The target was a CENP-V/GFA domain-containing protein from Actinomycetes.

Target sequence: MSKYQGHCACGAVTYGFDDDPSFVANCHCTDCKRASGGEMATFALVSESDFTVKGETRSFPYPKNTETCAGNGLDRVFCVTCGSRVYTNNLADFPGGVFVQEGSLDGLDQWLPPQVEIFTWSRRPWMPALPVPQYDHGVPATADA

Starting minibinder sequence: SKSYEELVELAIAGKASFEELKELAKMMKENGLNYVGYLIFLSKKHGPKYERYADRILKELNQ

Here is the predicted structure of the unmutated complex.
């Protein structure tokens, strides 16, 4: 049994991973809003080699878009039965990585708190910022380089 | 020389040498990909050795 487990709304798609995520972010980009139907998404970056998934899914490709977390491209994956977005893969900027939709995790709600907020240029004006680093687009290449 | 896919596989496994990781970063840079963010991701995944590699590569490719 994996340390972290999740599923889609109907339960037909399940996934698991054991390693703690490399990072967890709140993303306010417009692609995340449309894909989830919410005002933002929390996602965690894990290695694809540590990520197992069962059940029937379909992918929708998002082309390059520097104004959203799609970046240089990625595929958003959802359950064919209920439409829930559970993860994102084929990350052009993070080859071999997977973004897990934290809202689909089975565990405790506050177990993986976001460490950053990104694409805050499109945050809804009524949503307050969390007390974590804020980036109007993606996390800069390197602050100290 | 190794392909892009082979270099990614080595990097994810934590088995890429410094030169292999640098070559991967160069390929990403040449294709307009976020090689800096990727090096940070790998350093968090694999720890101090890859953190040191990433620091050196970023200094060498600092464009």
């Amino acid at each position: 049994m994996s340390k972290y487990q999740g599923h889609c709304a109907c339960g037909a798609v399940t996934y698991g991973f054991d390693d703690d995520p490399s990072f967890v972010a709140n993303c306010h980009c417009t692609d995340c809003k449309r894909a989830s139907g919410g005002e933002m998404a929390t996602f965690a970056l894990v290695s694809e080699s540590d990520f197992t998934v069962k059940g029937e899914t379909r992918s929708f490709p998002y082309p390059k878009n520097t104004e959203t977390c799609a970046g240089n491209g990625l595929d958003r994956v959802f359950c064919v039965t209920c439409g829930s977005r559970v993860y994102t893969n084929n990350l052009a900027d993070f080859p071999g990585g997977v973004f897990v939709q934290e809202g689909s995790l089975d565990g405790l709600d506050q177990w993986l708190p976001p460490q950053v907020e990104i694409f805050t240029w499109s945050r809804r004006p009524w949503m307050p910022a969390l007390p974590v680093p804020q980036y109007d687009h993606g996390v800069p290449a390197t602050a100290d380089a | 020389s190794k392909s892009y896919e082979e270099l990614v596989e080595l990097a994810i496994a934590g088995k890429a040498s410094f030169e292999e990781l640098k070559e991967l970063a160069k390929m990403m840079k040449e294709n307009g990909l976020n090689y800096v963010g990727y090096l940070i991701f790998l350093s968090k995944k694999h720890g101090p050795k890859y953190e040191r590699y990433a620091d050196r590569i970023l200094k060498e490719l600092n464009q």

All structures and binding outcomes described here were computed, not measured.

The first candidate, V8E/N34K, scored far below the starting design, which remained the parent. Binder V8, in helix 1, had rested against target P95, while the loop residue N34 had contacted target D93 and made a backbone hydrogen bond to it. The candidate could not be placed reliably on the target. Either new charge might have been responsible, since the two were introduced together.

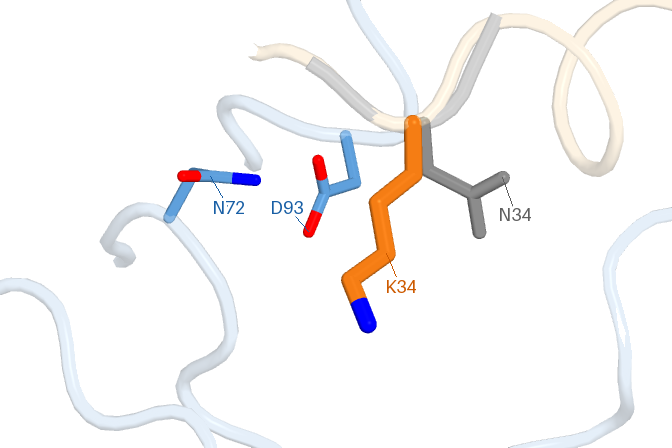
N34K is shown on the parent's pose, with the old side chain in gray, the new one in orange and target N72 and D93 in blue. In every panel, a dashed line is a polar contact in that particular model; only those that persist from model to model count as bonds in the text.

Y35H/G37M, in helix 3, outperformed the parent in silico and was carried forward. Binder Y35 had made no consistent contact, and H35 only grazed target A141. Where G37 had hardly reached target F94, M37 lay against target F23, F94 and V139, a hydrophobic group suited to methionine. The binder also shifted: its N34 left the hydrogen bond with target D93 for one with the V139 backbone, its I12 gained target P95, its M28 lost that proline, and its G32 lost a hydrogen bond to target N72. Neither substitution could be given sole credit.

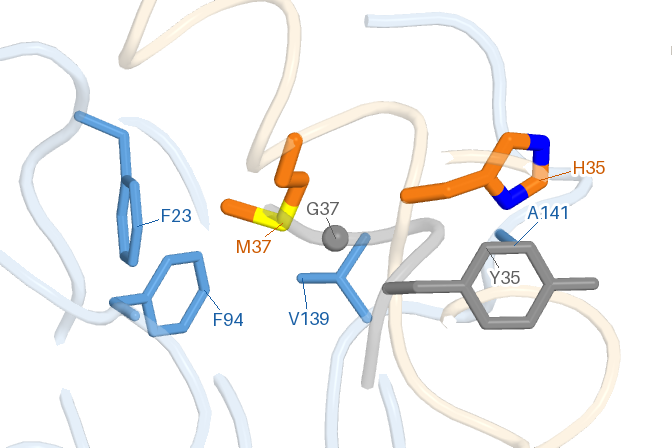
Y35H/G37M is shown with target F23, F94, V139 and A141.

With I12Y, in helix 1, the modelled interface deteriorated sharply. Isoleucine had sat against target P95 and G96. Tyrosine kept both, added target S47 and G97, and hydrogen-bonded to the V46 backbone. However, the pose moved, separating binder N34 from target V139 and A141, and binder M37 from target F23. Making room for the ring apparently cost more than its new contacts returned.

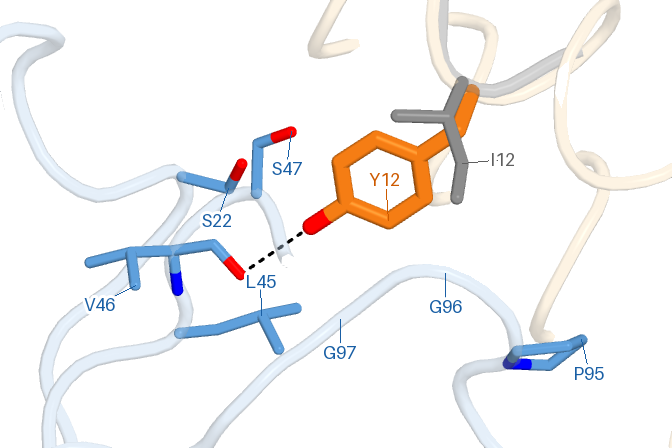
I12Y is shown with the parent laid onto the new pose, near target V46, S47, P95, G96 and G97.

The loop substitution N34W underperformed the parent by a wide margin. Asparagine had hydrogen-bonded to the backbone of target V139 and nestled against A141, whereas tryptophan yielded no dependable pose. Its large ring probably could not reproduce that close polar fit.

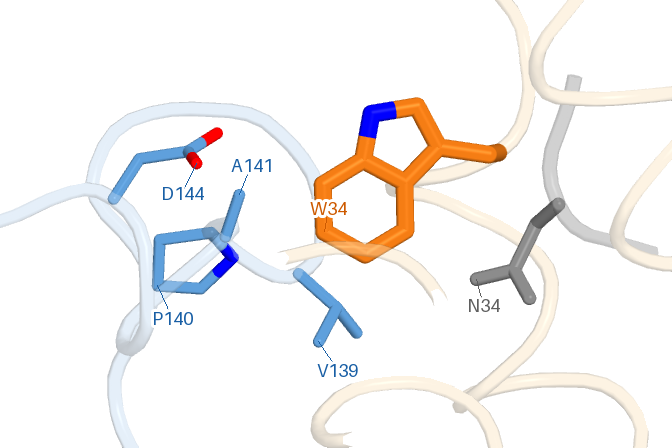
N34W is shown beside target V139, P140, A141 and D144.

Y4N, in helix 1, was expected to hurt binding. The tyrosine had only brushed target P95, and asparagine made no lasting contact. So small a change in contacts did not readily explain the decline.

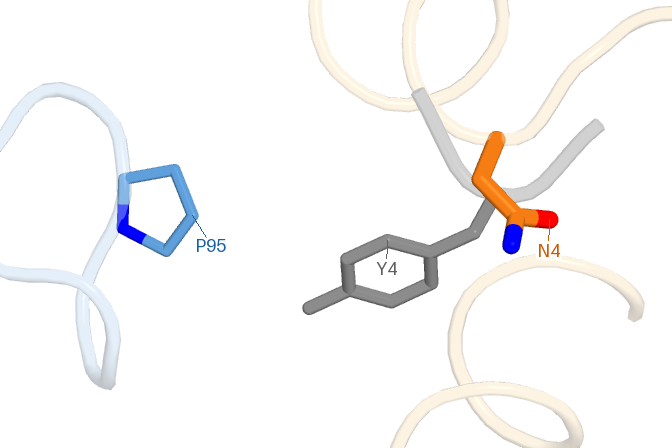
Y4N is shown with target P95.

F41L, in helix 3, scored far below the parent. The phenylalanine had spanned target L45, S47, G96 and G97, and with leucine no convincing complex emerged. Leucine is also hydrophobic, so the reach and flat face of the ring seemed to matter on this partly glycine-lined surface.

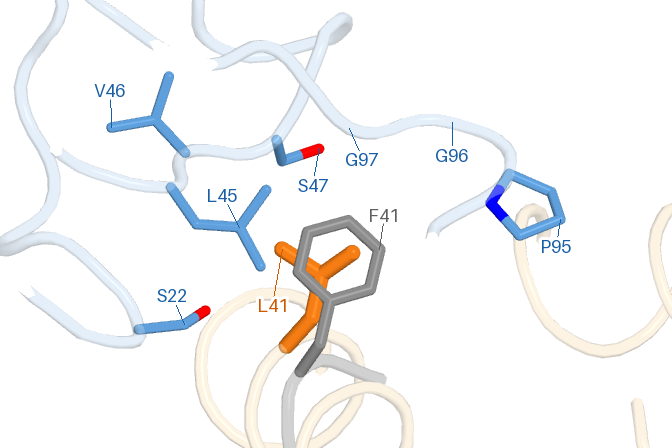
F41L is shown among target residues including L45, S47, G96 and G97.

Y38F/K45H, also in helix 3, underperformed in silico. Binder F38 still lay against target F94 and P95 but lacked the hydroxyl for tyrosine's hydrogen bond to the P95 backbone. Binder H45 preserved lysine's hydrogen bonds to target S47 and S49, and binder F41 picked up target V46. The missing hydroxyl was the likelier cause, though this pair alone could not establish it.

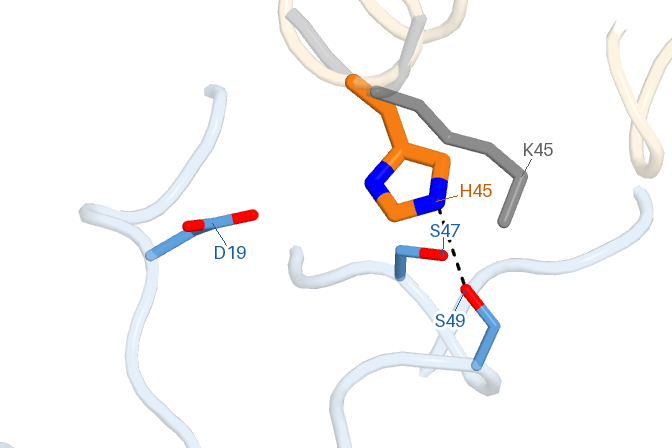
K45H is shown with target D19, S47 and S49.

M37A scored about level with the parent, which kept its methionine. Alanine retained target F94 but no longer reached F23 or V139. In the shifted pose, binder N34 lost its hydrogen bond to target V139, while binder M28, G32 and L33 regained target P95, N72 and A92, respectively. These recovered contacts may have offset the losses, making a long side chain dispensable here.

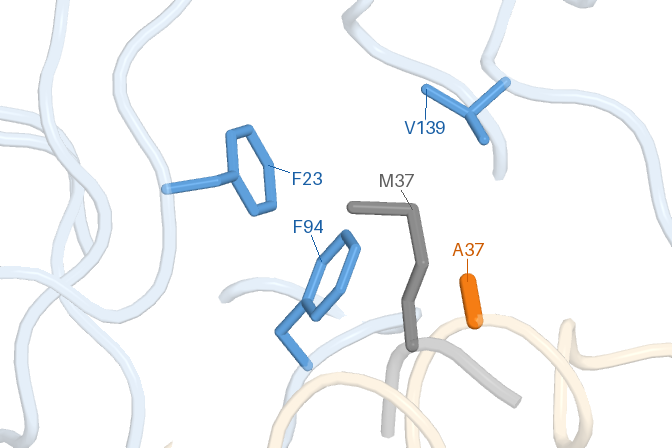
M37A is shown with target F23, F94 and V139.

M37K was expected to hurt binding severely. Methionine's contacts with target F23, F94 and V139 gave way to an uncertain placement of the whole binder. Lysine is similarly long and flexible, which pointed to the cost of burying its charge among nonpolar side chains.

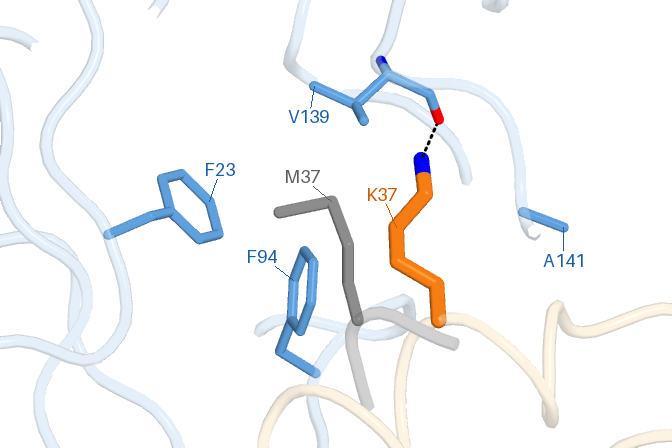
M37K is shown near target F23, F94, V139 and A141.

The modelled interface deteriorated greatly with N34H. No reliable pose remained in place of the one where asparagine met target V139 and A141. Histidine can donate and accept hydrogen bonds, so that ability appeared insufficient without asparagine's size and geometry.

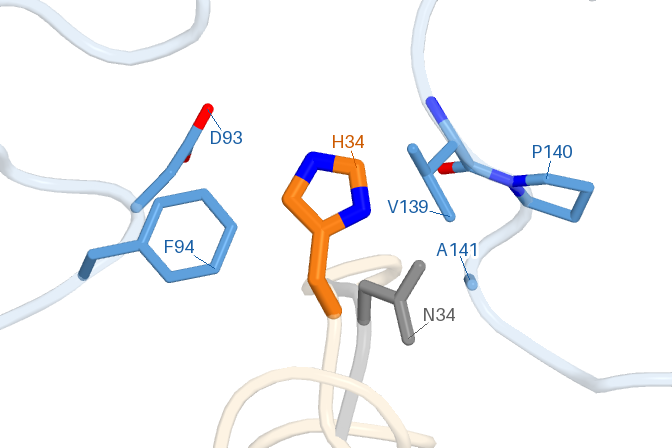
N34H is shown with target D93, F94, V139, P140 and A141.

E51R, in helix 4, left the prediction essentially unchanged and was not kept. Neither glutamate nor arginine consistently touched the target, which probably explained why even a charge reversal was tolerated.

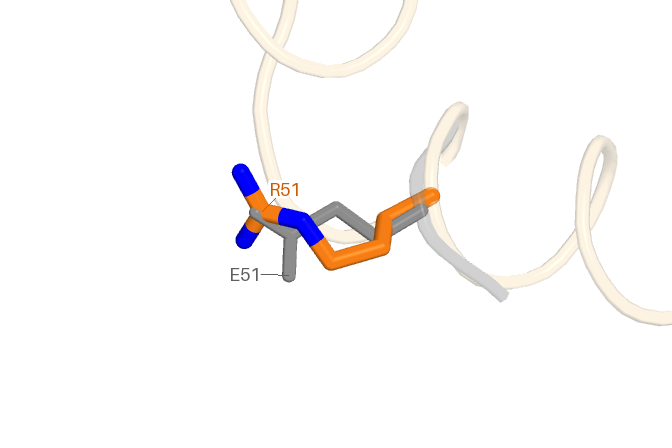
E51R is shown with no target residue close enough to draw.

N34D scored far below the parent and could not be positioned with any certainty. Aspartate has nearly the shape of asparagine, but it is negatively charged and its side chain cannot donate a hydrogen bond to the backbone of target V139. Together with the other replacements, this suggested that the site needed a compact, neutral donor.

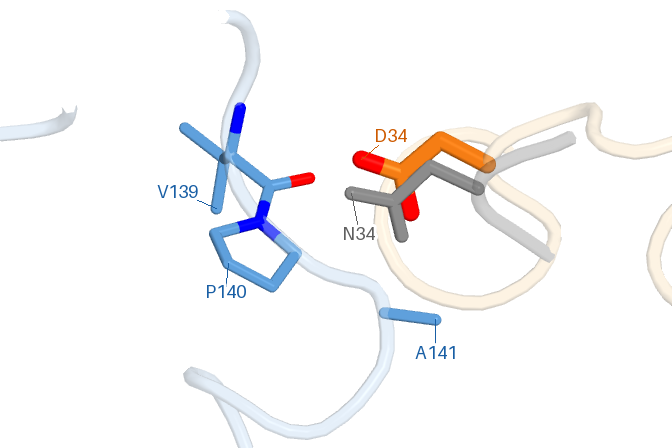
N34D is shown beside target V139, P140 and A141.

F41Y underperformed the parent in silico. Tyrosine kept target L45 and reached S22, but gave up phenylalanine's contacts with S47, G96 and G97. The added hydroxyl may have pushed the ring out of its seat, although the penalty was smaller than with leucine.

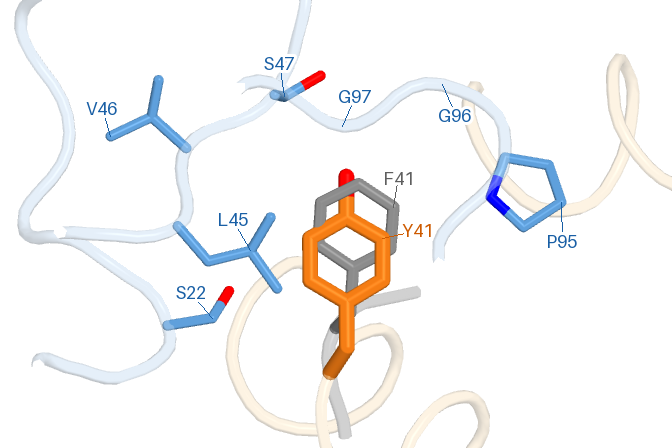
F41Y is shown with target residues including S22, L45, S47, G96 and G97.

Y38F on its own was expected to hurt binding greatly. The ring still met target F94 and P95, but the hydrogen bond to the P95 backbone disappeared, implicating the hydroxyl directly. The same substitution had done less harm alongside K45H, a difference the contacts did not clearly explain.

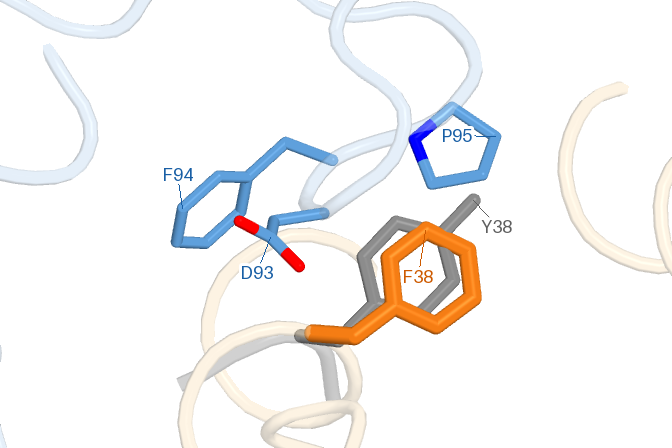
Y38F is shown with target D93, F94 and P95.

V8M/Y38V scored far below the parent. Binder V8 and Y38 had both leaned on target P95, and without them no trustworthy pose was found. Valine at position 38 offered neither ring nor hydroxyl, a plausible cause given Y38F, but the longer methionine at position 8 could also have contributed.

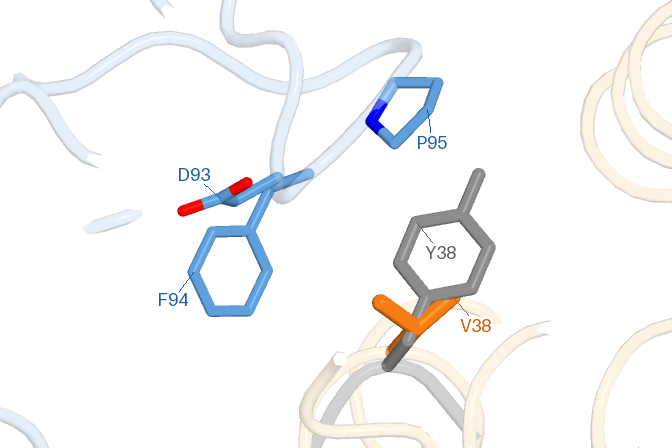
Y38V is shown on the parent's pose, beside target D93, F94 and P95.

With M37F, the modelled interface deteriorated. Phenylalanine met target F23, F94 and V139, as methionine had, and also reached A145. Since little alanine had been tolerated, the rigid ring may have been too bulky to sit comfortably, despite touching more of the target.

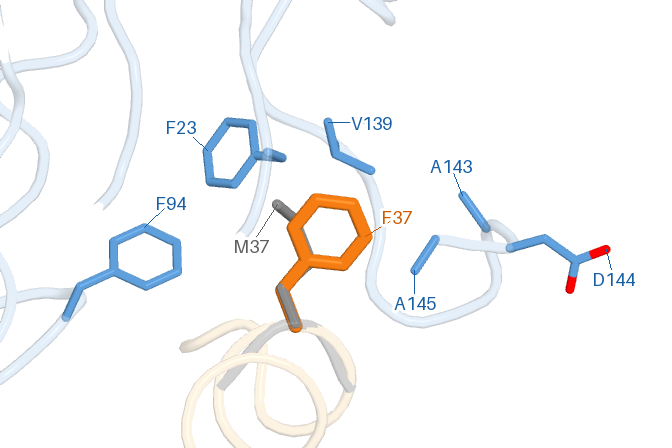
M37F is shown among target residues including F23, F94, V139 and A145.

The loop substitution L33Y scored above the parent and was carried forward. Leucine had only skimmed target N72 and D93, whereas tyrosine settled against N72 and A92. Its broader ring and polar tip plausibly suited this partly polar stretch of target loops.

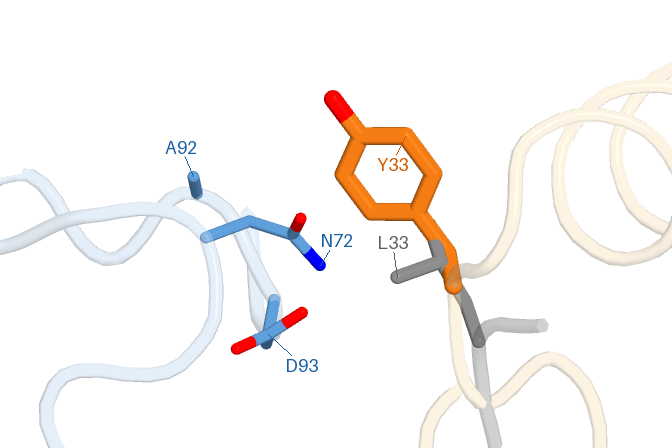
L33Y is shown with target N72, A92 and D93.

K45S, in helix 3, was expected neither to help nor to hurt, and lysine stayed. Lysine had hydrogen-bonded to target S47 and S49, while serine made only glancing contact with S47. Those bonds may have been worth little in competition with water, or a new contact between binder F41 and target F94 may have compensated.

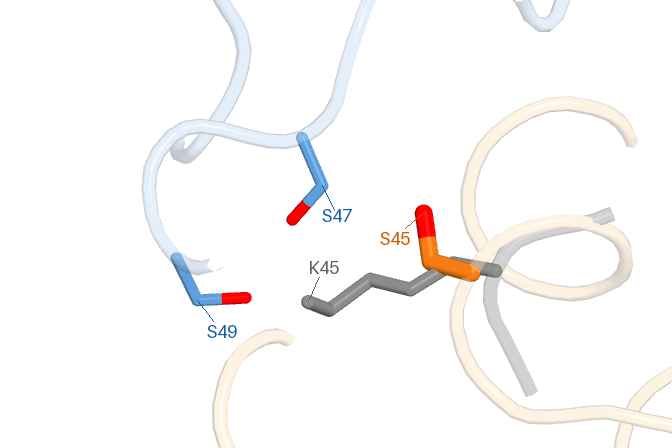
K45S is shown beside target S47 and S49.

With M28R, in helix 2, the modelled interface improved, and the substitution was kept. Methionine had scarcely reached target D93, but arginine hydrogen-bonded to its backbone. A long side chain ending in hydrogen-bond donors appeared well suited to bridging that gap. Although D93 is acidic, the modelled bond was to its main chain and was not a salt bridge.

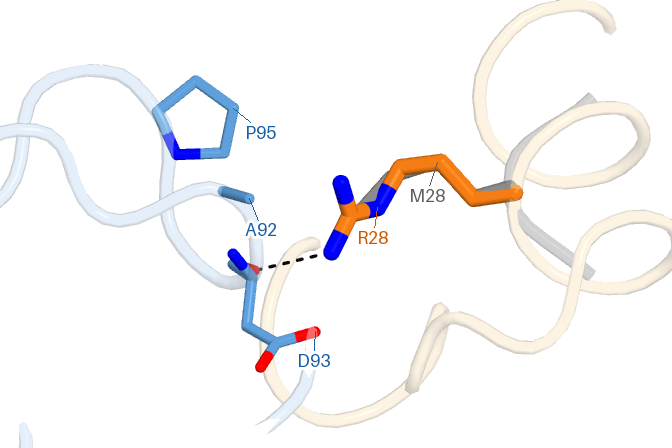
M28R is shown with target A92, D93 and P95.

The best design overall was M28R/Y35H/G37M together with L33Y. It scored far above the starting design, and its interface was predicted with confidence.

Final sequence: SKSYEELVELAIAGKASFEELKELAKMRKENGYNHVMYLIFLSKKHGPKYERYADRILKELNQ

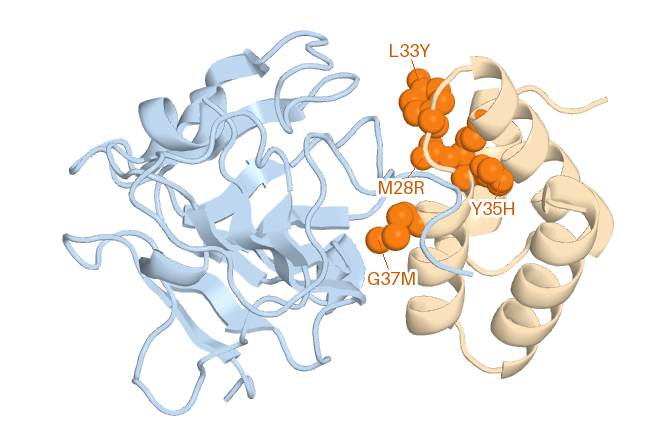
The whole final complex is shown with the target in pale blue, the binder in pale orange and the side chains that differ from the start as orange spheres.

Against this target, the predictions favored nonpolar packing around the target's F94 to G97 segment, combined with hydrogen bonds to its backbone. Binder N34, Y38 and F41 appeared to carry the interface. Position 34 preferred asparagine's small, neutral amide beside target V139, position 38 a tyrosine whose hydroxyl reached target P95, and position 41 a plain phenylalanine ring across target L45, S47, G96 and G97. Binder position 37, facing target F23, F94 and V139, did best with a flexible or small nonpolar residue, methionine or alanine, both tested alongside H35. Predicted binding gained further from a tyrosine at position 33 against target N72 and A92, and from an arginine at position 28 reaching the backbone of target D93.

The predictions also favored keeping binder Y4, V8 and I12 near target P95, although V8 was never changed alone, while binder positions 45 and 51 tolerated serine and arginine, respectively. They disfavored a lysine or an aromatic ring at position 37, a tyrosine at position 12, and every replacement tried at positions 34, 38 and 41, even those as conservative as adding or removing a hydroxyl.